# Substitutions in a minibinder against a SLAP domain-containing protein from Bacillaceae

Target sequence: MQQLQFEASWQKSLSAKDRDLIETIFNETRYSGDFPVVFSSIREAINYKKDLLITVLVHNFSSSPLTFENIRLVYLNGQDVLADYTFTLPALIIPPYTSMPWTLIFPEGSYTAATSPLKGRLEIHD

Starting minibinder: MTRKEIEQILFNEFKFQIGDKLKKPKDLGEIFDYILSTKDKKVIKEIDKEFKKMVDEYYKKNQ

Backbone model:
Amino acid sequence: MQQLQFEASWQKSLSAKDRDLIETIFNETRYSGDFPVVFSSIREAINYKKDLLITVLVHNFSSSPLTFENIRLVYLNGQDVLADYTFTLPALIIPPYTSMPWTLIFPEGSYTAATSPLKGRLEIHD
Amino acid sequence: MTRKEIEQILFNEFKFQIGDKLKKPKDLGEIFDYILSTKDKKVIKEIDKEFKKMVDEYYKKNQ
Repeated sequence: MQQLQFEASWQKSLSAKDRDLIETIFNETRYSGDFPVVFSSIREAINYKKDLLITVLVHNFSSSPLTFENIRLVYLNGQDVLADYTFTLPALIIPPYTSMPWTLIFPEGSYTAATSPLKGRLEIHD
Repeated sequence: MTRKEIEQILFNEFKFQIGDKLKKPKDLGEIFDYILSTKDKKVIKEIDKEFKKMVDEYYKKNQ
């Protein structure tokens, strides 16, 4: 029922190694609970510009396409807010019952310099 | 539209384009580390130059 798909640039260039990692995460997380949109963590990094880069598998468990226009995303560890930023992602259109990977940029100033492992969770907040 | 917002729009395409340009498309695991968190200053300069160029072109076209 839930499908794994890749946006065109991911489909073109993604290595077999990283595809296998993403497929493993998908198989572990492809079952919905109570929420129509869920994020599963793949990778966290801070780049040379001090941007926090969070790569997630975005699950659309709903019957409607998912798009991102002015969508506030918050990265949490327990009750602690680690990052908070509003995203518009026109290239990311997620079909119904489809999961797709994506890398999100939290610029310097939108996140706390946390030492937490990749145990945070990403949520949509209004 | 701010330049940071344009960066959000372009980054996921850019990270793969720069990998192709630098001729390192074989292992995205390396591309994640190489593109996203590299510490090689020569590579950083090239990445920064190319991304700024892509952002500038987008900003210009979407005035």

All structures and effects on binding described here came from computation, not from experiments.

## I to V at position 9, L to I at 36, S to G at 37

Binder I9, in helix 1, packed against target P90. In helix 2, L36 met target L53, while S37 grazed A45, I46 and N47. Predicted binding was essentially unchanged, so the starting design remained the baseline. V9 reached target L89, P90 and A91, I36 shifted to A45 and I46, and G37 made no lasting contact. New packing elsewhere may have offset lost salt bridges to target K49 and R43.

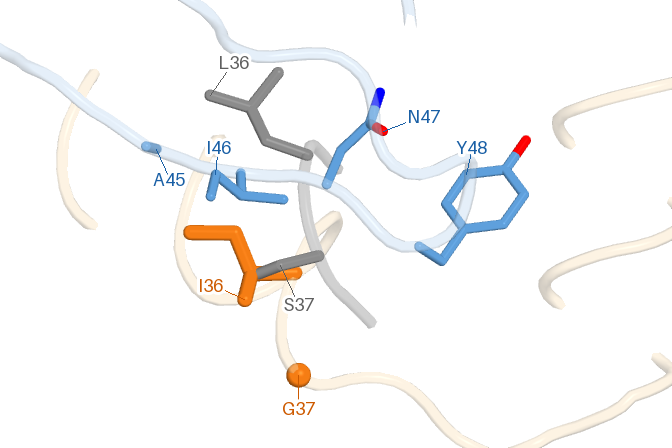
L to I at position 36 and S to G at 37 near target A45 to Y48, with old side chains gray, new ones orange and target residues blue. These views use one predicted model apiece and draw its polar contacts as dashes; the text counts only contacts that most of the models share.

## N to W at position 12, L to V at 28

Binder N12 hydrogen-bonded to target W10 and the T103 backbone, and packed against W102. L28, in helix 2, lay against target L14, S15 and D18. Predicted binding was sharply reduced. The mutant could not be placed reliably, perhaps because tryptophan cannot reproduce the amide's hydrogen bonds.

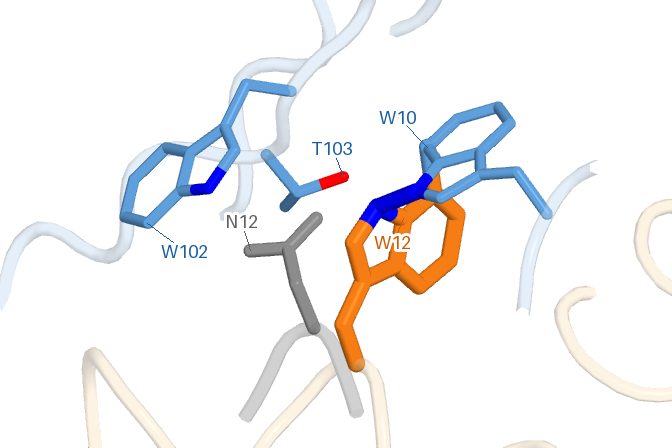
N to W at position 12, with target W10, W102 and T103.

## Q to D at position 8, F to E at 16

In helix 1, binder Q8 packed against target F87 and I105 and hydrogen-bonded to the I105 backbone, while F16 covered S9, W10 and S13. The predicted effect was strongly negative. No dependable pose emerged; both substitutions put charge against partly hydrophobic surfaces, which is probably costly.

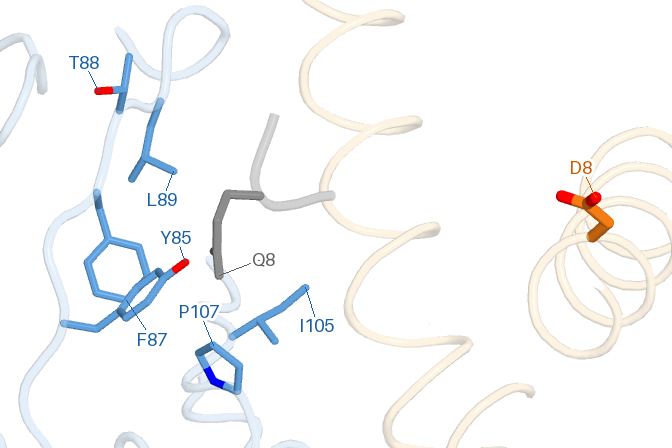
Q to D at position 8, with target F87 and I105.

## F to Y at position 16, L to Q at 28, F to A at 32

Binder F16 rested on target W10, L28 on L14, and F32 on R43. This mutant was predicted to diminish binding greatly, and its placement was uncertain. Making two hydrophobic residues more polar while removing a ring may have cost too much packing.

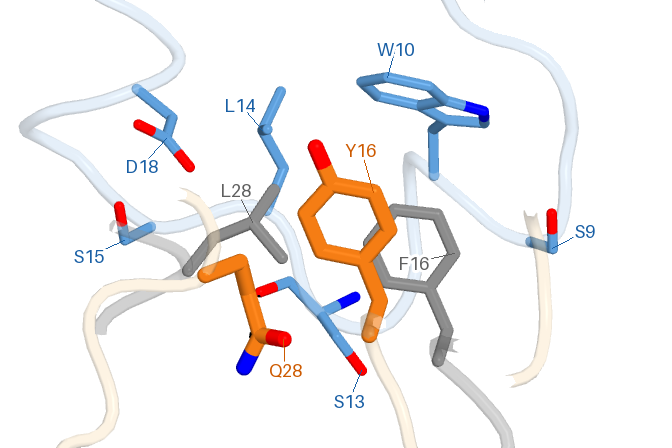
F to Y at position 16 and L to Q at 28, with target W10, L14 and D18.

## N to Y at position 12, D to S at 27, L to I at 36

Binder N12 bonded to target W10 and T103, loop residue D27 sat near the like-charged target D18, and L36 touched L53. Predicted binding fell steeply, leaving no trustworthy pose. I36 had been tolerated earlier, so the bulky Y12 was a likelier cause, though S27 could not be excluded.

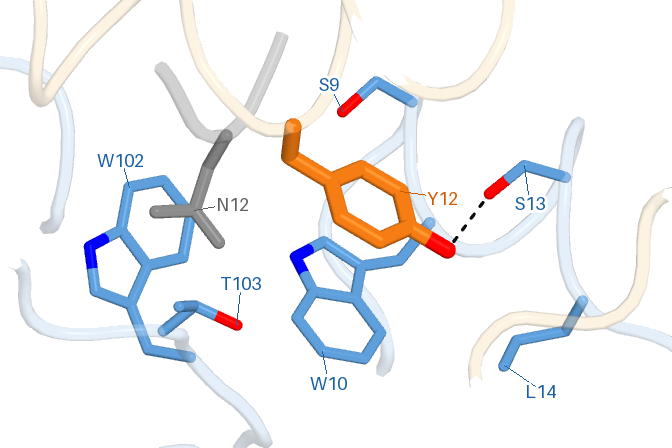
N to Y at position 12, with target W10, W102 and T103.

## N to T at position 12, D to F at 48

Binder N12 linked target W10 and T103, and D48, in helix 3, hydrogen-bonded to target Y48. The pair had a large negative predicted effect, and the pose was unresolved. Threonine may be too short to make both links, and phenylalanine offers no side-chain hydrogen bond.

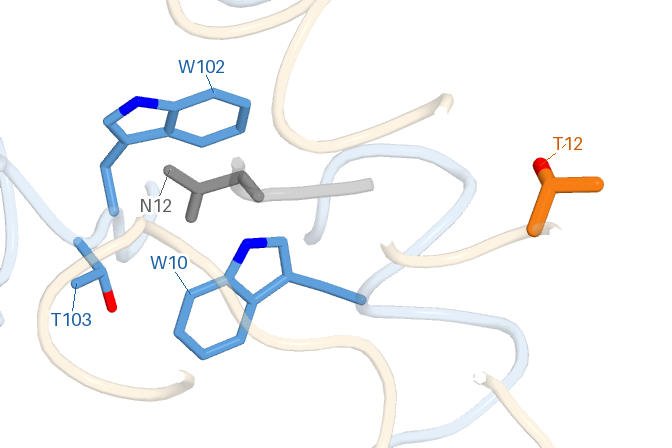
N to T at position 12, with target W10, W102 and T103.

## E to S at position 13, F to T at 16, D to R at 20

Binder E13 and D20 only brushed target S9 and S13, respectively, whereas F16 packed against both and W10. Predicted binding was greatly reduced. With no reliable model to inspect, loss of the ring seemed the most plausible cause.

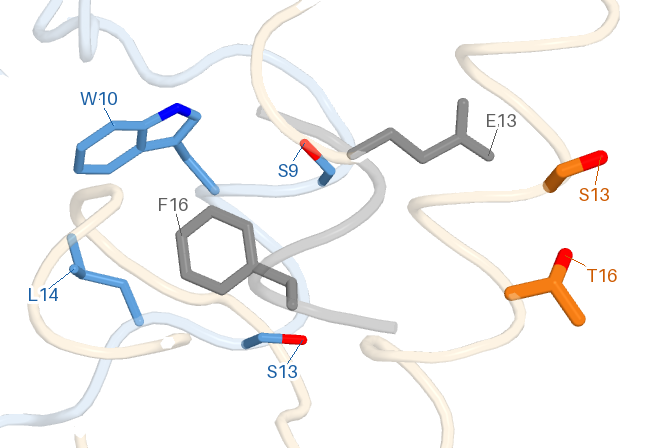
F to T at position 16 and E to S at 13, with target S9, W10 and S13.

## Q to H at position 8, F to L at 16, D to N at 48

Binder Q8 bonded to the target I105 backbone, F16 covered W10, and D48 bonded to Y48. These substitutions were predicted to diminish binding severely. The complex was poorly defined, suggesting that shape mattered as well as polarity at one or more of these sites.

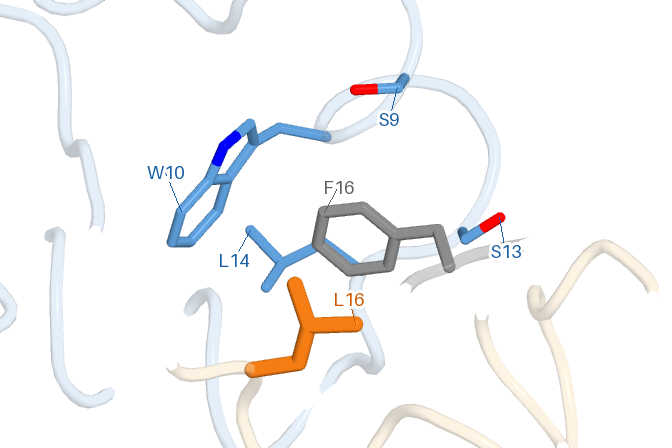
F to L at position 16, with target S9, W10 and S13.

## N to I at position 12, F to Y at 32, L to N at 36

Binder N12 bonded to target W10 and T103, F32 leaned on R43, and L36 on L53. The predicted effect was heavily negative, with no credible pose. Isoleucine cannot replace the amide's bonds, and the added polarity in helix 2 may also have hurt.

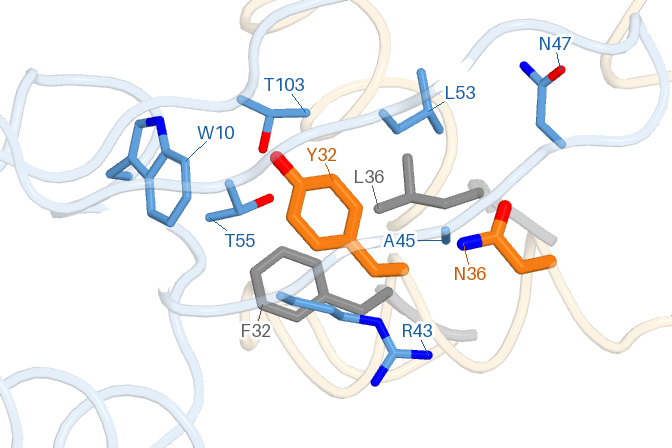
L to N at position 36 and F to Y at 32, with target R43, A45 and L53.

## K to R at position 4, L to A at 28, D to P at 48

Binder K4 skimmed target Y85 and P107, L28 packed against L14, and D48 bonded to Y48. Predicted binding dropped markedly, and the binder's position became uncertain. Alanine probably left a gap, while proline could have disrupted helix 3.

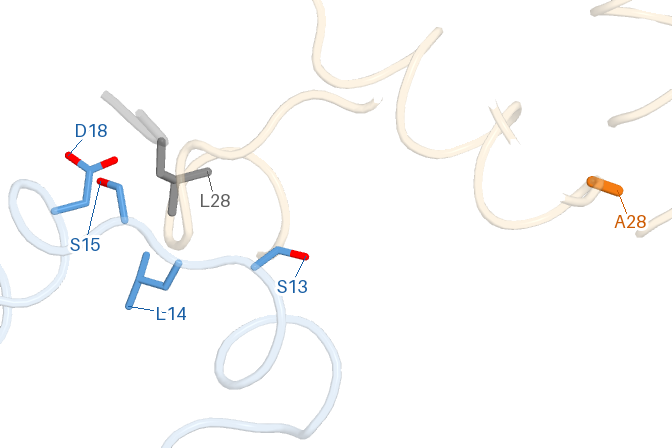
L to A at position 28, with target L14, S15 and D18.

## N to Q at position 12, E to A at 13

Binder N12 contacted target W10, W102 and T103, while E13 hardly reached S9. Predicted binding was improved, and this mutant became the baseline.

Q12 kept the asparagine's contacts and added a backbone hydrogen bond with target S9; A13 remained marginal. The longer amide probably fitted better, although the substitutions were not tested separately. Elsewhere, binder M1, E5 and F32 gained packing against target P90, T88 and A45, respectively, while bonds to D18 and R43 were lost.

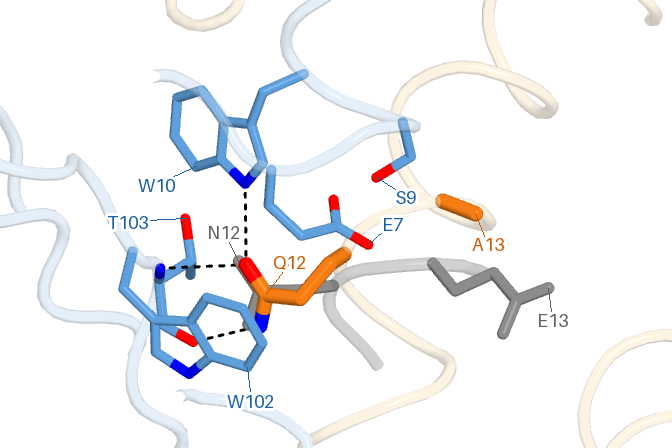
N to Q at position 12 and E to A at 13, with target S9, W10, W102 and T103.

## F to W at position 11, K to L at 15, F to N at 16

Binder F11 packed against target L53, T103 and I105, K15 against W10, and F16 against S9, W10, S13 and L14. Against the new baseline, predicted binding was much reduced, without a dependable pose. Tryptophan may have crowded one patch while asparagine uncovered another.

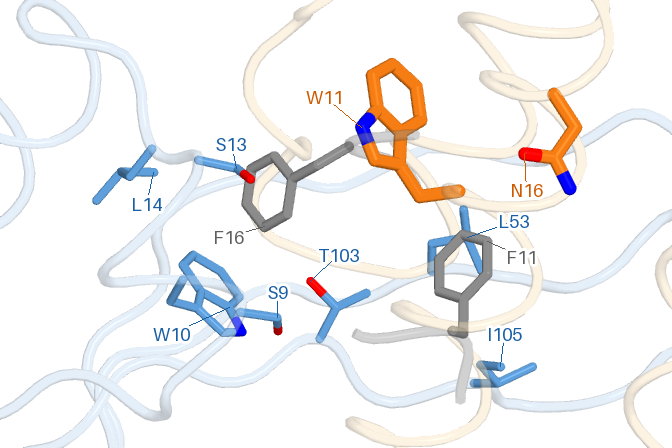
F to N at position 16 and F to W at 11, with target W10, L53 and I105.

## A to H at position 13, G to D at 29

Binder A13 made only glancing contact with target S9, as did G29 with R43. The predicted effect was nevertheless strongly negative, and no clear pose formed. Such faint contacts did not explain the result.

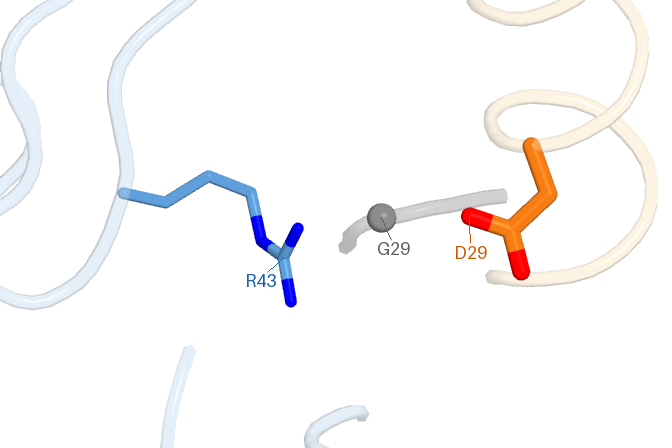
G to D at position 29, with target R43.

## E to M at position 7, G to E at 29

Binder E7 formed a salt bridge with target K49, and G29 lay just within reach of R43. This pair was predicted to diminish binding drastically, with placement again doubtful. The first mutant had lost that bridge harmlessly, so position 29, at the start of helix 2, may have been unsuited to an acidic side chain.

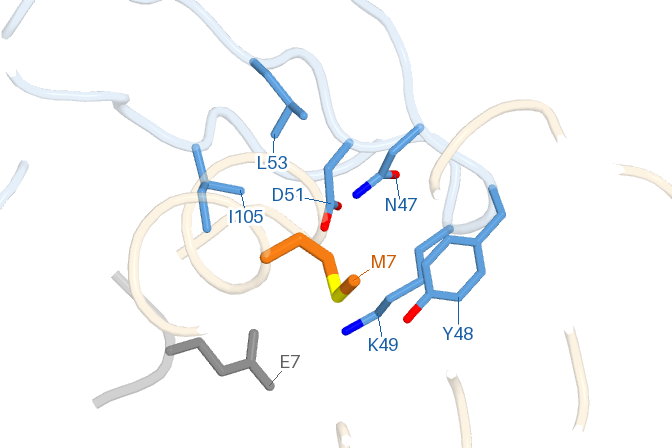
E to M at position 7, with target Y48 and K49.

## Q to Y at position 8, Q to N at 12, K to G at 26

Binder Q8 contacted target F87, L89 and I105, Q12 bonded to S9, W10 and T103, and loop residue K26 grazed S15. Predicted binding was far weaker, and the pose unreliable. N12 had supported a defined interface before, which pointed toward the lost Q8 amide or a loosened loop.

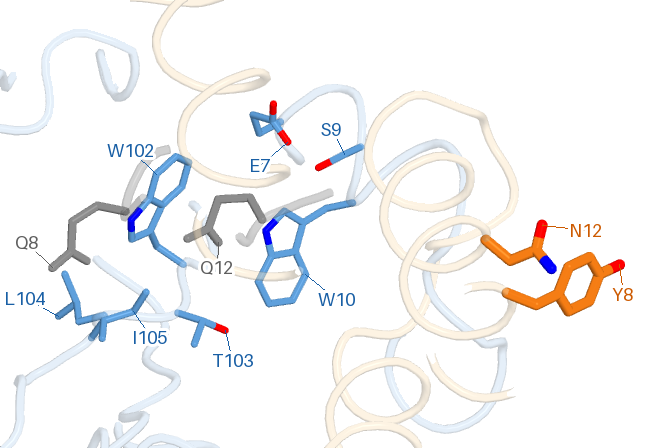
Q to Y at position 8 and Q to N at 12, with target W10, T103 and I105.

## A to E at position 13, D to K at 20, S to G at 37

Binder A13 scarcely met target S9, and neither D20 nor S37 held a steady target contact. The combination was predicted to boost binding and became the baseline.

The restored E13 packed against target S9, suggesting that A13 had not driven the earlier gain. K20 brushed target S13, and G37 brushed I46 and Y48. Binder L36 gained a backbone-to-backbone hydrogen bond with target Y48, possibly helped by glycine's flexibility, although G37 had brought no net gain in the first mutant. The binder's E7 salt bridge and I35 packing were lost.

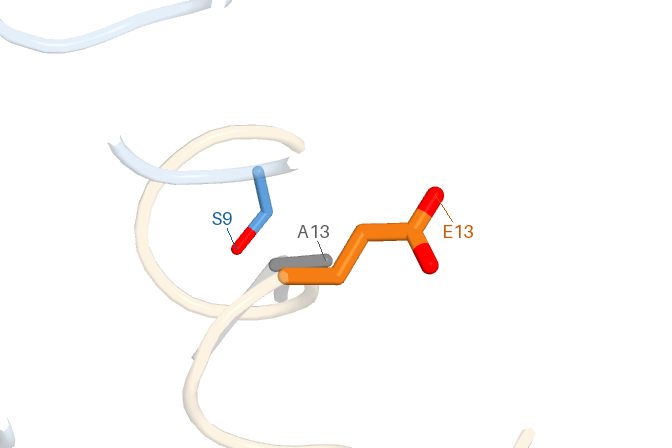
A to E at position 13, with target S9.

## Q to L at position 8, L to Y at 36

Binder Q8 packed against target F87, L89 and I105 and bonded to the I105 backbone; L36 bonded to Y48 through its backbone. Predicted binding was substantially reduced. Y36 kept its bond and added packing against target N47, but L8 retained only packing against I105. Losing the glutamine's contacts was therefore the likelier cause.

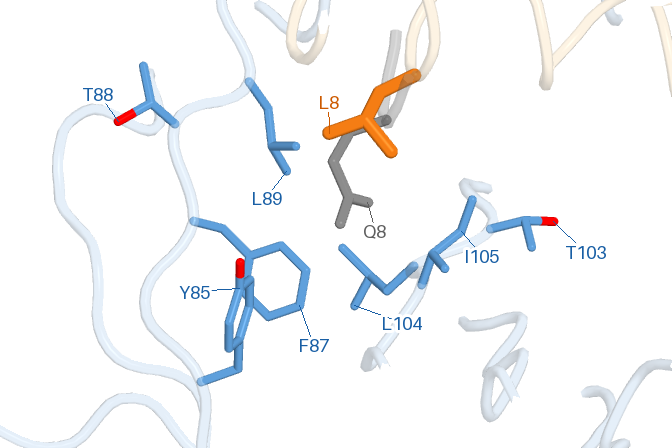
Q to L at position 8, with target F87, L89 and I105.

## Y to E at position 34, K to E at 52

Neither binder Y34, in helix 2, nor K52, in helix 3, consistently touched the target. The predicted effect was positive, and both substitutions were kept. E34 still made no steady contact, while E52 just reached target K49. Replacing a like charge with an opposite one there may have helped, but the contacts explained little.

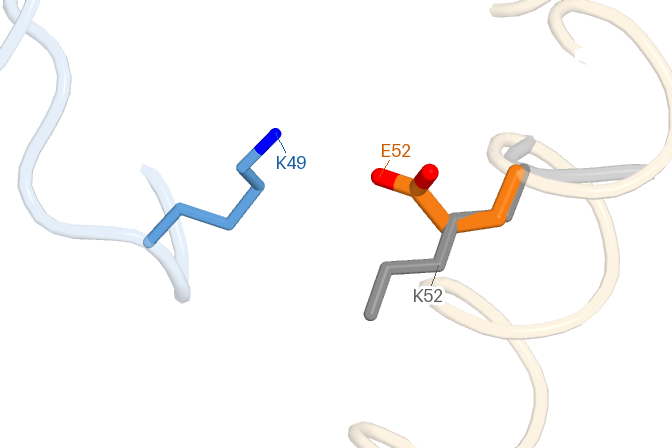
K to E at position 52, with target K49.

## The resulting design and the target's preferences

That mutant was the best overall, with a confidently modelled interface and much better predicted binding than the start. It carried N to Q at position 12, D to K at 20, Y to E at 34, S to G at 37 and K to E at 52.

Final minibinder: MTRKEIEQILFQEFKFQIGKKLKKPKDLGEIFDEILGTKDKKVIKEIDKEFEKMVDEYYKKNQ

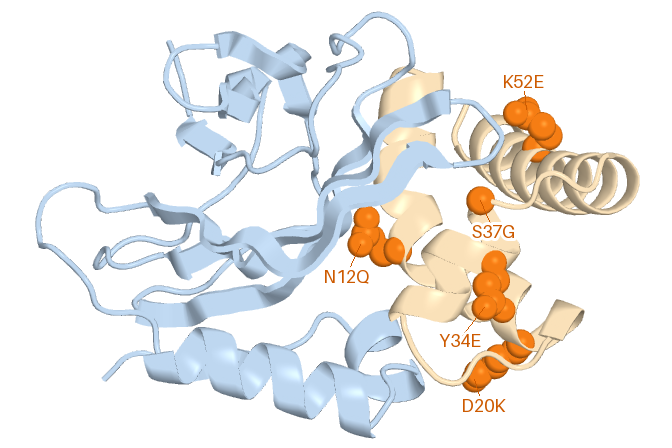
The final complex, with the target pale blue, the binder pale orange and side chains differing from the start as orange spheres.

The predictions favored two glutamines on binder helix 1, both hydrogen-bonding to the target backbone: Q8 at I105 and Q12 at T103. Around them, they favored hydrophobic packing, with binder F11 on target L53 and I105, F16 and L28 on W10 and L14, and F32 on R43, A45, L53 and T103. Binder D27 and D33 paired with target K17 and R43, while binder L36, I44, I47 and D48 engaged target Y48.

Because substitutions came in groups, individual effects remained inferences. Still, the predictions argued against non-amide residues at binder positions 8 and 12, replacing F16, L28, F32 or D48, and acids at position 29. They favored preserving this core, trying a longer amide at position 12, and adjusting charge and flexibility around its edges.